Designing a minibinder against a CYTH domain-containing protein

The target is a CYTH domain-containing protein from Chitinophagaceae.

Target sequence: MMLECVPLKEIIINKIRLPFGIPRELVRAKLGVAYDEQNEEVLLENEDTPIFLRRDLYNQLHSNDSYFFLHYDQNNFLFELEVHHCKKIKLFGIEFNFMDEAELIANELSQHAAITEEKEGYWHFGEIRIHIMNETQMGEEENSKLGYFCCSAGELMQ

Starting binder sequence: NDWLASEQRRRLRRIIKKLRKMKEEAEGDDDVVSVIENLLSIGERLIESSSNDRKVSIFLYFYARRFRFLP

The two are predicted to dock like this:
Amino acid sequence: MMLECVPLKEIIINKIRLPFGIPRELVRAKLGVAYDEQNEEVLLENEDTPIFLRRDLYNQLHSNDSYFFLHYDQNNFLFELEVHHCKKIKLFGIEFNFMDEAELIANELSQHAAITEEKEGYWHFGEIRIHIMNETQMGEEENSKLGYFCCSAGELMQ
Amino acid sequence: NDWLASEQRRRLRRIIKKLRKMKEEAEGDDDVVSVIENLLSIGERLIESSSNDRKVSIFLYFYARRFRFLP
């Protein structure tokens, strides 16, 4: 499973183009594969307004090495990709995967977009709404390899 | 599926341990402590319950999204 991100514009999954803003049902039809539908209302402590999380889980595509979510806004339009594992990600023509060192990935991406927030195991490219984390920050024991990739086209829903 | 839930719970426990340490070290910074306490209130309830993989993955999403506000 290859995932390509064209920042702020579209996601490409195995050559299937998914522009941000298309309807959830169209995404499902274009991919034509099994998904786990999730629609959750999350009320955080001390918050008046719940956050609606609308996402489809893909973790059974052709192999056991895919684990990602497609997120949808309040109108059920595609706005975000959340990746925990896949065979390959392509961004700015750079190809990388979850066996690569996250810091080296971030350094290569930084030649194309500014790192706007950086911490140990975390890099945020705020202008293109992308961030990555290493496995350690995602709860694994001492592992500097890529553990998380997120790209978004809109403001986070509450 | 119990195996997936067990793996996610191990990750959750490690993240919660790190959040508790961050909270101790951030004492005096009310904004940072507030973000940490919010995440801990969600995560600690999930450890105590027989929550499914879905709820743990929701926590991980919010944690990753708010990570820039952590120390």
């Amino acid at each position: 499973m290859m995932l390509e991100c064209v920042p702020l514009k579209e996601i490409i999954i195995n050559k299937i183009r998914l522009p941000f803003g298309i309807p959830r049902e169209l995404v499902r039809a274009k991919l034509g594969v099994a998904y786990d539908e999730q629609n959750e209302e999350v009320l955080l402590e001390n918050e008046d307004t719940p956050i609606f999380l609308r996402r489809d889980l893909y973790n059974q595509l052709h192999s056991n090495d895919s684990y990602f979510f497609l997120h949808y806004d309040q109108n059920n339009f595609l706005f975000e990709l959340e990746v925990h594992h896949c065979k390959k990600i392509k961004l700015f023509g750079i190809e990388f995967n979850f066996m690569d060192e996250a810091e080296l990935i971030a350094n290569e991406l930084s030649q194309h977009a500014a790192i706007t927030e950086e911490k140990e195991g975390y890099w945020h490219f705020g202008e293109i709404r992308i961030h990555i984390m290493n496995e350690t920050q995602m709860g694994e024991e001492e592992n500097s390899k890529l553990g998380y990739f997120c790209c978004s086209a809109g403001e986070l829903m509450q | 599926n119990d195996w997936l839930a067990s793996e996610q719970r191990r990750r959750l426990r490690r993240i919660i341990k790190k959040l508790r340490k961050m909270k101790e070290e951030a004492e005096g910074d009310d904004d940072v402590v507030s973000v940490i306490e919010n995440l801990l209130s969600i995560g600690e309830r999930l450890i105590e319950s027989s929550s499914n993989d879905r709820k743990v993955s929701i926590f991980l999403y919010f944690y990753a999204r708010r990570f820039r506000f952590l120390p």

All structures and binding outcomes here are computed predictions, not measurements.

What does Leu60→Phe do, given that this leucine in the binder's third helix has no steady contact with the target? It is expected to help, and the design becomes the current lead. Phe60 packs against target Met138, probably because the larger ring reaches a flexible, nonpolar side chain that leucine missed.

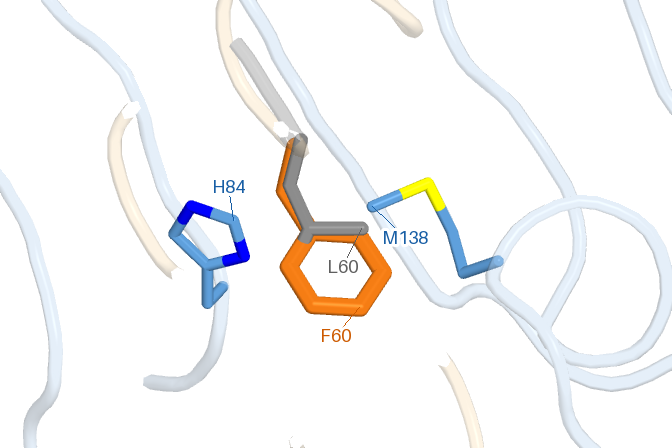
Leu60→Phe is shown near target His84 and Met138, with the old side chain gray, the new one orange and target residues blue. Here and below, any dashes link polar atoms that lie close in one sampled model; the text counts only contacts that most of the models share.

How does the current lead respond to Glu7→Arg + Ile42→Phe + Phe62→Leu? Glu7, in the first helix, sits near the like-charged target Glu140. Ile42, in the second, touches target Leu44, and Phe62, in the third, touches target Val42, Ile51 and Leu53. Predicted affinity is higher, making this the current lead. Arg7 forms salt bridges with target Glu135 and Glu140, while Phe42 covers target Val42 and Leu44, and Leu62 meets target Leu44 and Ile51. Turning repulsion into attraction and repacking the hydrophobic patch could both contribute, but their effects cannot be separated.

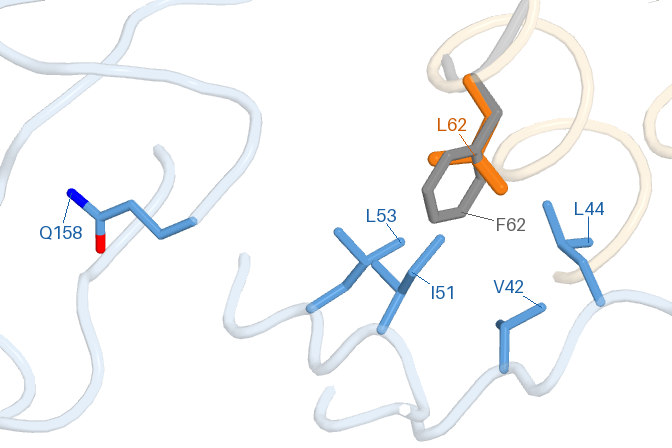
Phe62→Leu is shown with target Val42, Leu44, Ile51 and Leu53.

What about Trp3→Lys + Val35→Ile + Ser50→Asp, in the first helix, the second helix and a loop, where none of the old residues steadily touches the target? Predicted affinity is about the same, and the edits are not kept. The replacements make no steady contacts either, which likely explains why.

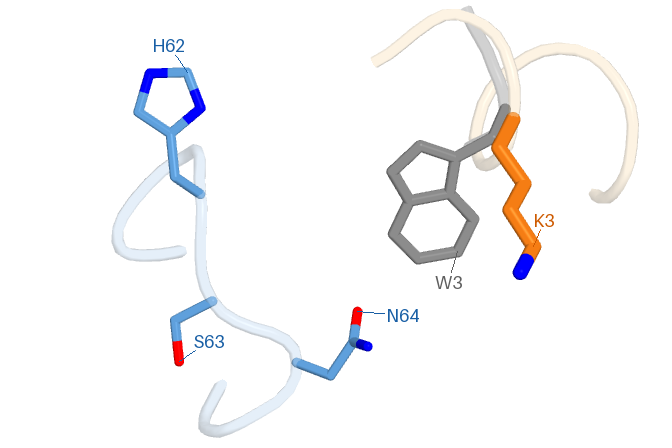
Trp3→Lys is shown with target His62, Ser63 and Asn64.

How do three aromatics fare in Arg11→Tyr + Ala64→Trp + Arg65→Phe? In the first helix, Arg11 pairs with target Glu135 and Glu140 and hydrogen-bonds to the Met138 backbone. In the third, Ala64 packs on target Tyr148 and makes a backbone hydrogen bond to His131, while Arg65 pairs with target Glu80 and touches Leu156.

The result is a large predicted loss, and the design is dropped. Tyr11 still lies along target residues 138 to 140, Phe65 still touches target Leu156, and Trp64 adds target His84, Met133 and Met138. However, the salt bridges and hydrogen bonds of the old residues are gone, and binder Ile15 loses its packing. Lost charge pairing and crowding by tryptophan are both plausible causes.

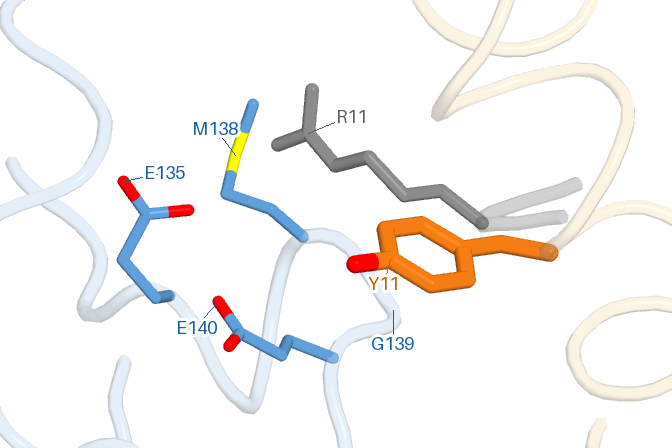
Arg11→Tyr is shown with target Glu135, Met138, Gly139 and Glu140.

What follows from Phe67→Leu, where the third-helix ring packs on target Lys119, Tyr122, Met133 and Gln137, and its backbone hydrogen-bonds to Lys119? Predicted binding holds level, so the current lead stays. Leu67 keeps all these contacts, suggesting that a nonpolar side chain need not be aromatic here.

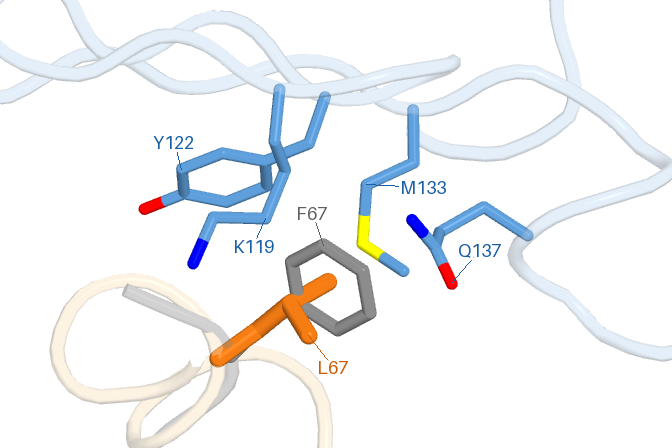
Phe67→Leu is shown with target Lys119, Tyr122, Met133 and Gln137.

Does Arg68→Lys matter next door, where arginine lies against target Glu117, Tyr122 and His124 and makes a backbone hydrogen bond to Lys119? There is no clear predicted change, and the edit is set aside. Lys68 retains only the backbone bond and the contact with target Tyr122, so the others appear dispensable.

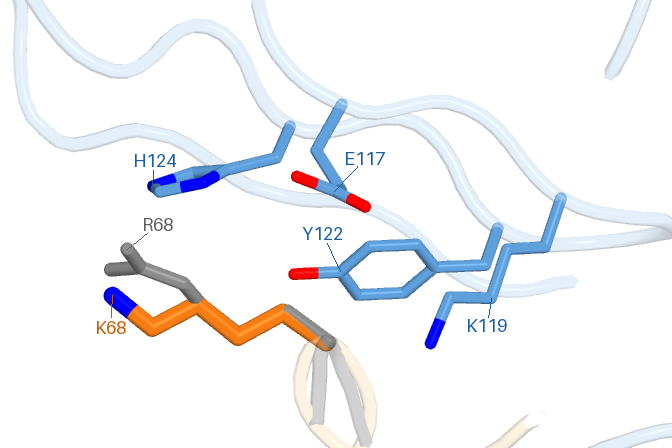
Arg68→Lys is shown with target Glu117, Lys119, Tyr122 and His124.

What happens with Asn1→Ser + Ser57→Asp + Ile58→Val? The terminal Asn1 has no steady partner, while in the third helix Ser57 hydrogen-bonds to target Arg55 and Ile58 packs on target Glu40, Val42 and Leu53. Predicted affinity is essentially unchanged, and none of the edits is carried forward. Ser1 stays free, Asp57 switches to target Tyr67 and Phe69, hydrogen-bonding to the former, and the shorter Val58 loses target Val42. The gains and losses may offset each other.

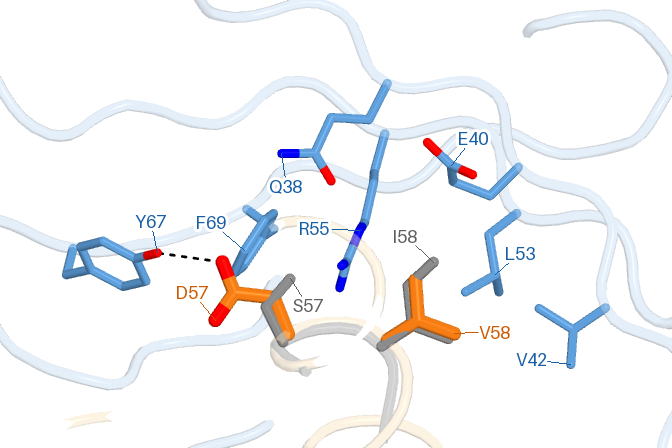
Ser57→Asp + Ile58→Val are shown with target Glu40, Val42, Leu53, Arg55, Tyr67 and Phe69.

What is the effect of Arg65→Lys, at the residue that pairs with target Glu80 and packs on Leu156? It is expected to make little difference, and arginine stays. Lys65 loses the packing but preserves the salt bridge, which suggests that either positive side chain serves.

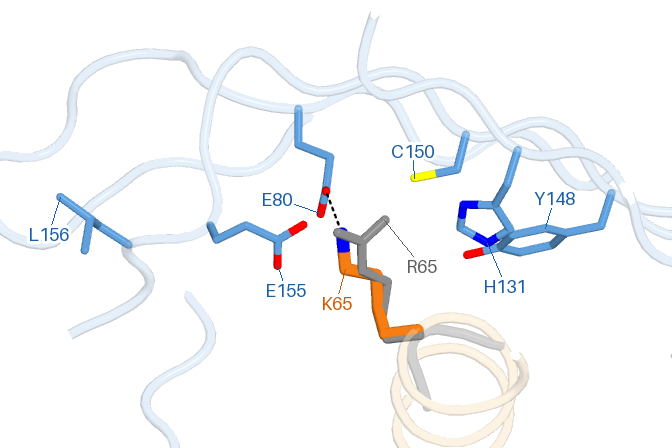
Arg65→Lys is shown with target Glu80 and Leu156.

And Phe42→Tyr + Leu62→Ile + Arg65→Lys? Phe42 covers target Val42 and Leu44, Leu62 meets target Leu44 and Ile51, and Arg65 contacts target Glu80 and Leu156. The predicted result matches the current lead, which stands. Tyr42 and Lys65 keep the same partners, and Ile62 trades target Leu44 for Val42. These similar side chains probably maintain both the hydrophobic cover and the charge pairing.

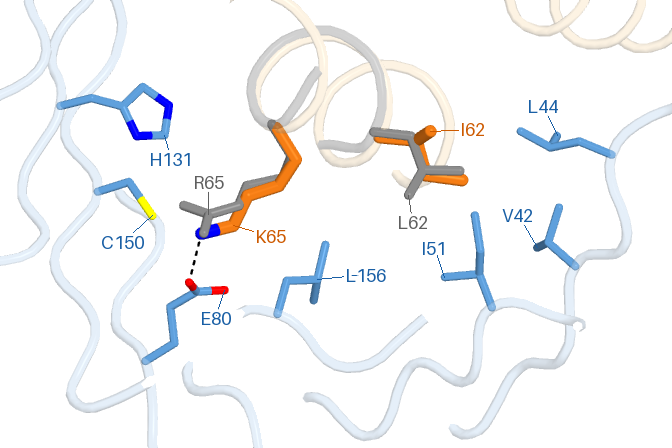
Leu62→Ile + Arg65→Lys are shown with target Val42, Leu44, Ile51, Glu80 and Leu156.

How does the third helix take Arg54→Met + Ile58→Val + Tyr63→Leu? Arg54 forms salt bridges with target Asp36 and Glu40, Ile58 packs on target Glu40, Val42 and Leu53, and Tyr63 hydrogen-bonds to the backbone of target Gln137. Neither a gain nor a loss is predicted, and the edits are left behind. Met54 packs on target Asp36, Gln38 and Leu57, Val58 keeps only target Leu53, and Leu63 just grazes target Gln137. The contacts do not readily explain why losing those polar bonds costs so little.

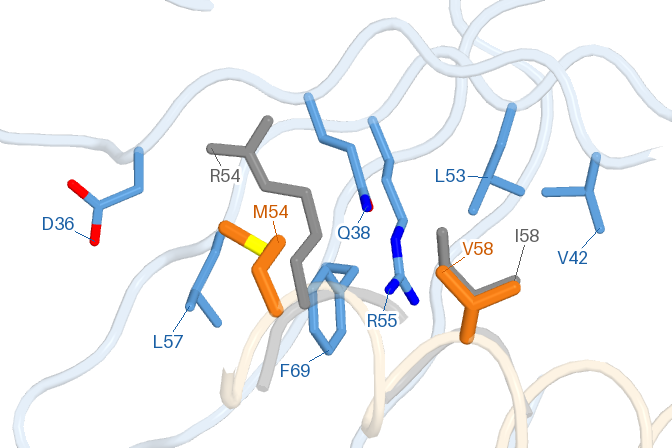
Arg54→Met + Ile58→Val are shown with target Asp36, Gln38, Val42, Leu53 and Leu57.

What comes of Arg45→Asn, at a second-helix residue that brushes target Leu43 and Glu45? Predicted affinity stays about level, and the current lead is retained. Asn45 has no steady contact, but there was probably little to lose.

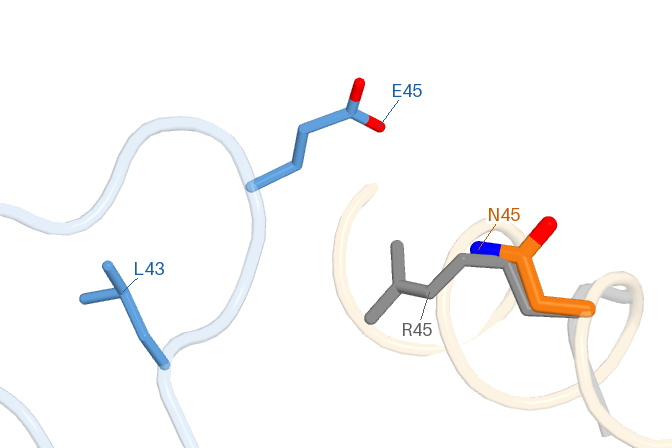
Arg45→Asn is shown with target Leu43 and Glu45.

What does Arg14→Asn do in the first helix, where arginine pairs with target Glu141 and hydrogen-bonds to the Gly139 backbone? The predicted effect is neutral, and the edit is not adopted. Asn14 keeps the hydrogen bond but loses the salt bridge. Binder Arg10 now pairs with target Glu140, which may compensate.

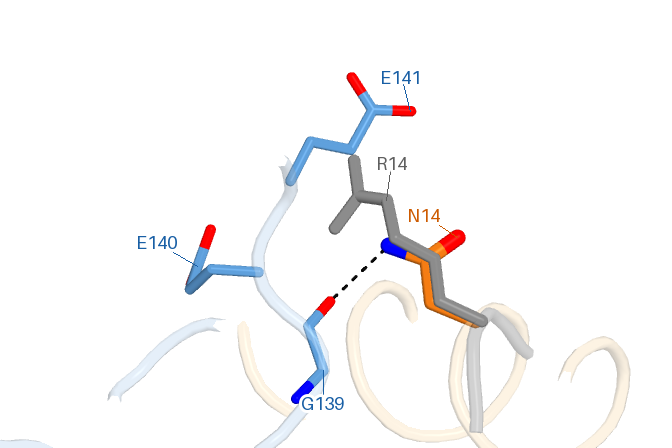
Arg14→Asn is shown with target Gly139, Glu140 and Glu141.

One helical turn along, how does Lys18→Gln fare, given that the lysine hydrogen-bonds to the backbone of target Thr136? Predicted binding is much as before, so lysine remains. Gln18 finds no steady partner, implying that this bond contributes little.

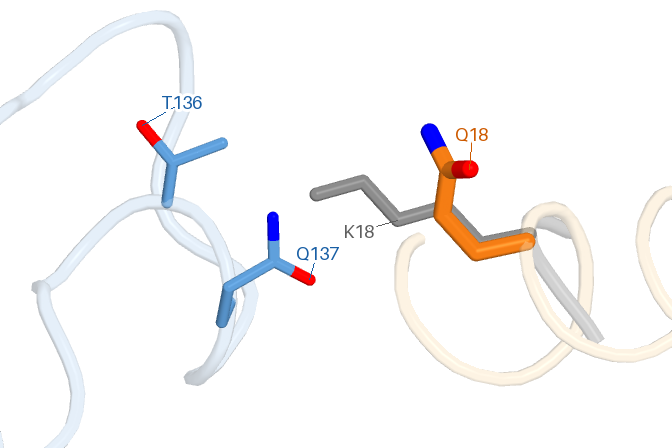
Lys18→Gln is shown with target Thr136 and Gln137.

What of Trp3→Lys + Lys18→Ala + Arg65→Lys, where Trp3 has no steady contact, Lys18 bonds to target Thr136, and Arg65 contacts target Glu80 and Leu156? Predicted affinity is comparable, and the current lead holds. Lys3 and Ala18 make no steady contacts, while Lys65 keeps its salt bridge. The result fits the tolerance already seen at these positions, even though binder Phe60 and Arg11 lose their packing on target Met138.

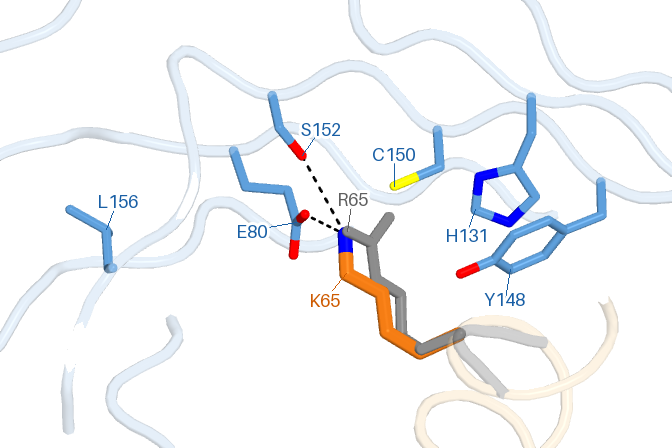
Arg65→Lys is shown with target Glu80, Tyr148 and Leu156.

Where does Arg11→Glu + Phe42→Val + Ala64→Gly lead? Arg11 pairs with target Glu135 and Glu140, Phe42 covers target Val42 and Leu44, and Ala64 rests on target Tyr148. The combination is expected to hurt and is discarded. Glu11 places a negative charge beside both glutamates, the binder's Val42 hardly reaches the hydrophobic patch, and Gly64 keeps its backbone bond to target His131 but loses the Tyr148 packing. Glycine also tends to loosen helices. Any of these could contribute.

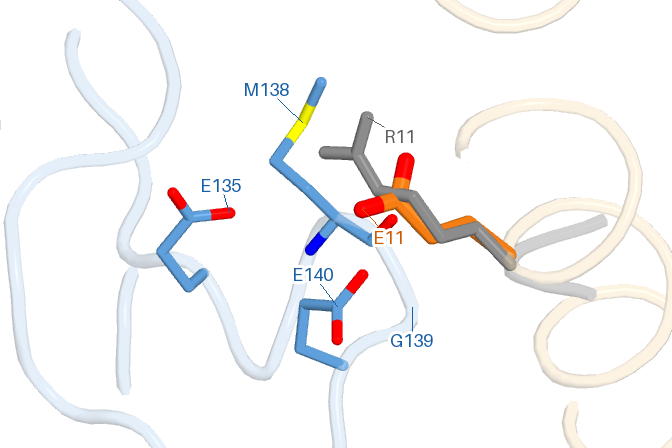
Arg11→Glu is shown with target Glu135, Met138, Gly139 and Glu140.

What does Asn1→Phe do at the binder's tip, where asparagine has no steady target contact? No appreciable change is predicted, and the edit is not kept. Phe1 also lacks a partner, so its ring presumably adds nothing to the interface.

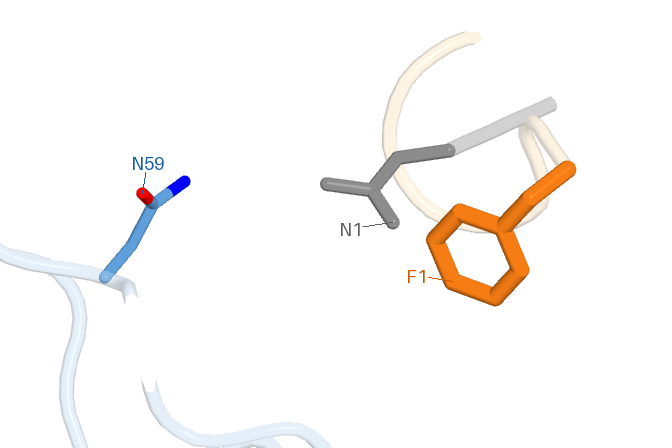
Asn1→Phe is shown with target Asn59.

The best design overall carries Glu7→Arg + Ile42→Phe + Leu60→Phe + Phe62→Leu. It shows a large predicted gain over the start, and its interface is modelled with confidence.

Final binder sequence: NDWLASRQRRRLRRIIKKLRKMKEEAEGDDDVVSVIENLLSFGERLIESSSNDRKVSIFFYLYARRFRFLP

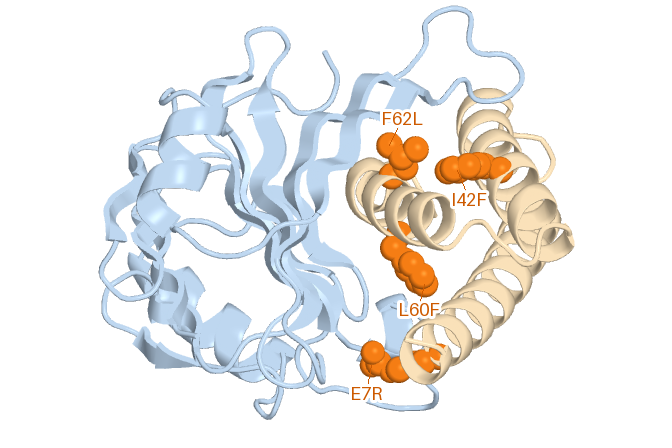
The final complex is shown with the target pale blue, the binder pale orange and the side chains that differ from the start as orange spheres.

Against this target, the predictions favor positive charge at binder positions 7 and 11, facing target Glu135 and Glu140, and arginine or lysine at 65, facing target Glu80. They favor phenylalanine at 60 beside target Met138, the only gain traced to a single edit. The target's Val42, Leu44 and Ile51 patch suits an aromatic at binder position 42 with leucine or isoleucine at 62. Alanine fits at 64, and phenylalanine or leucine at 67.

Binder Tyr61, against target Leu53, His71, Glu80 and Glu82, and binder Arg66, paired with target Glu47, also form part of the interface, but their importance is untested. Binder positions 14, 18 and 45 tolerate the substitutions tried, and edits away from the target bring no predicted benefit. The predictions argue against acidic residues facing the target's glutamates, removing the charge at 11 or 65, shrinking 42, and placing tryptophan or glycine at 64, though each warning rests on edits made in combination.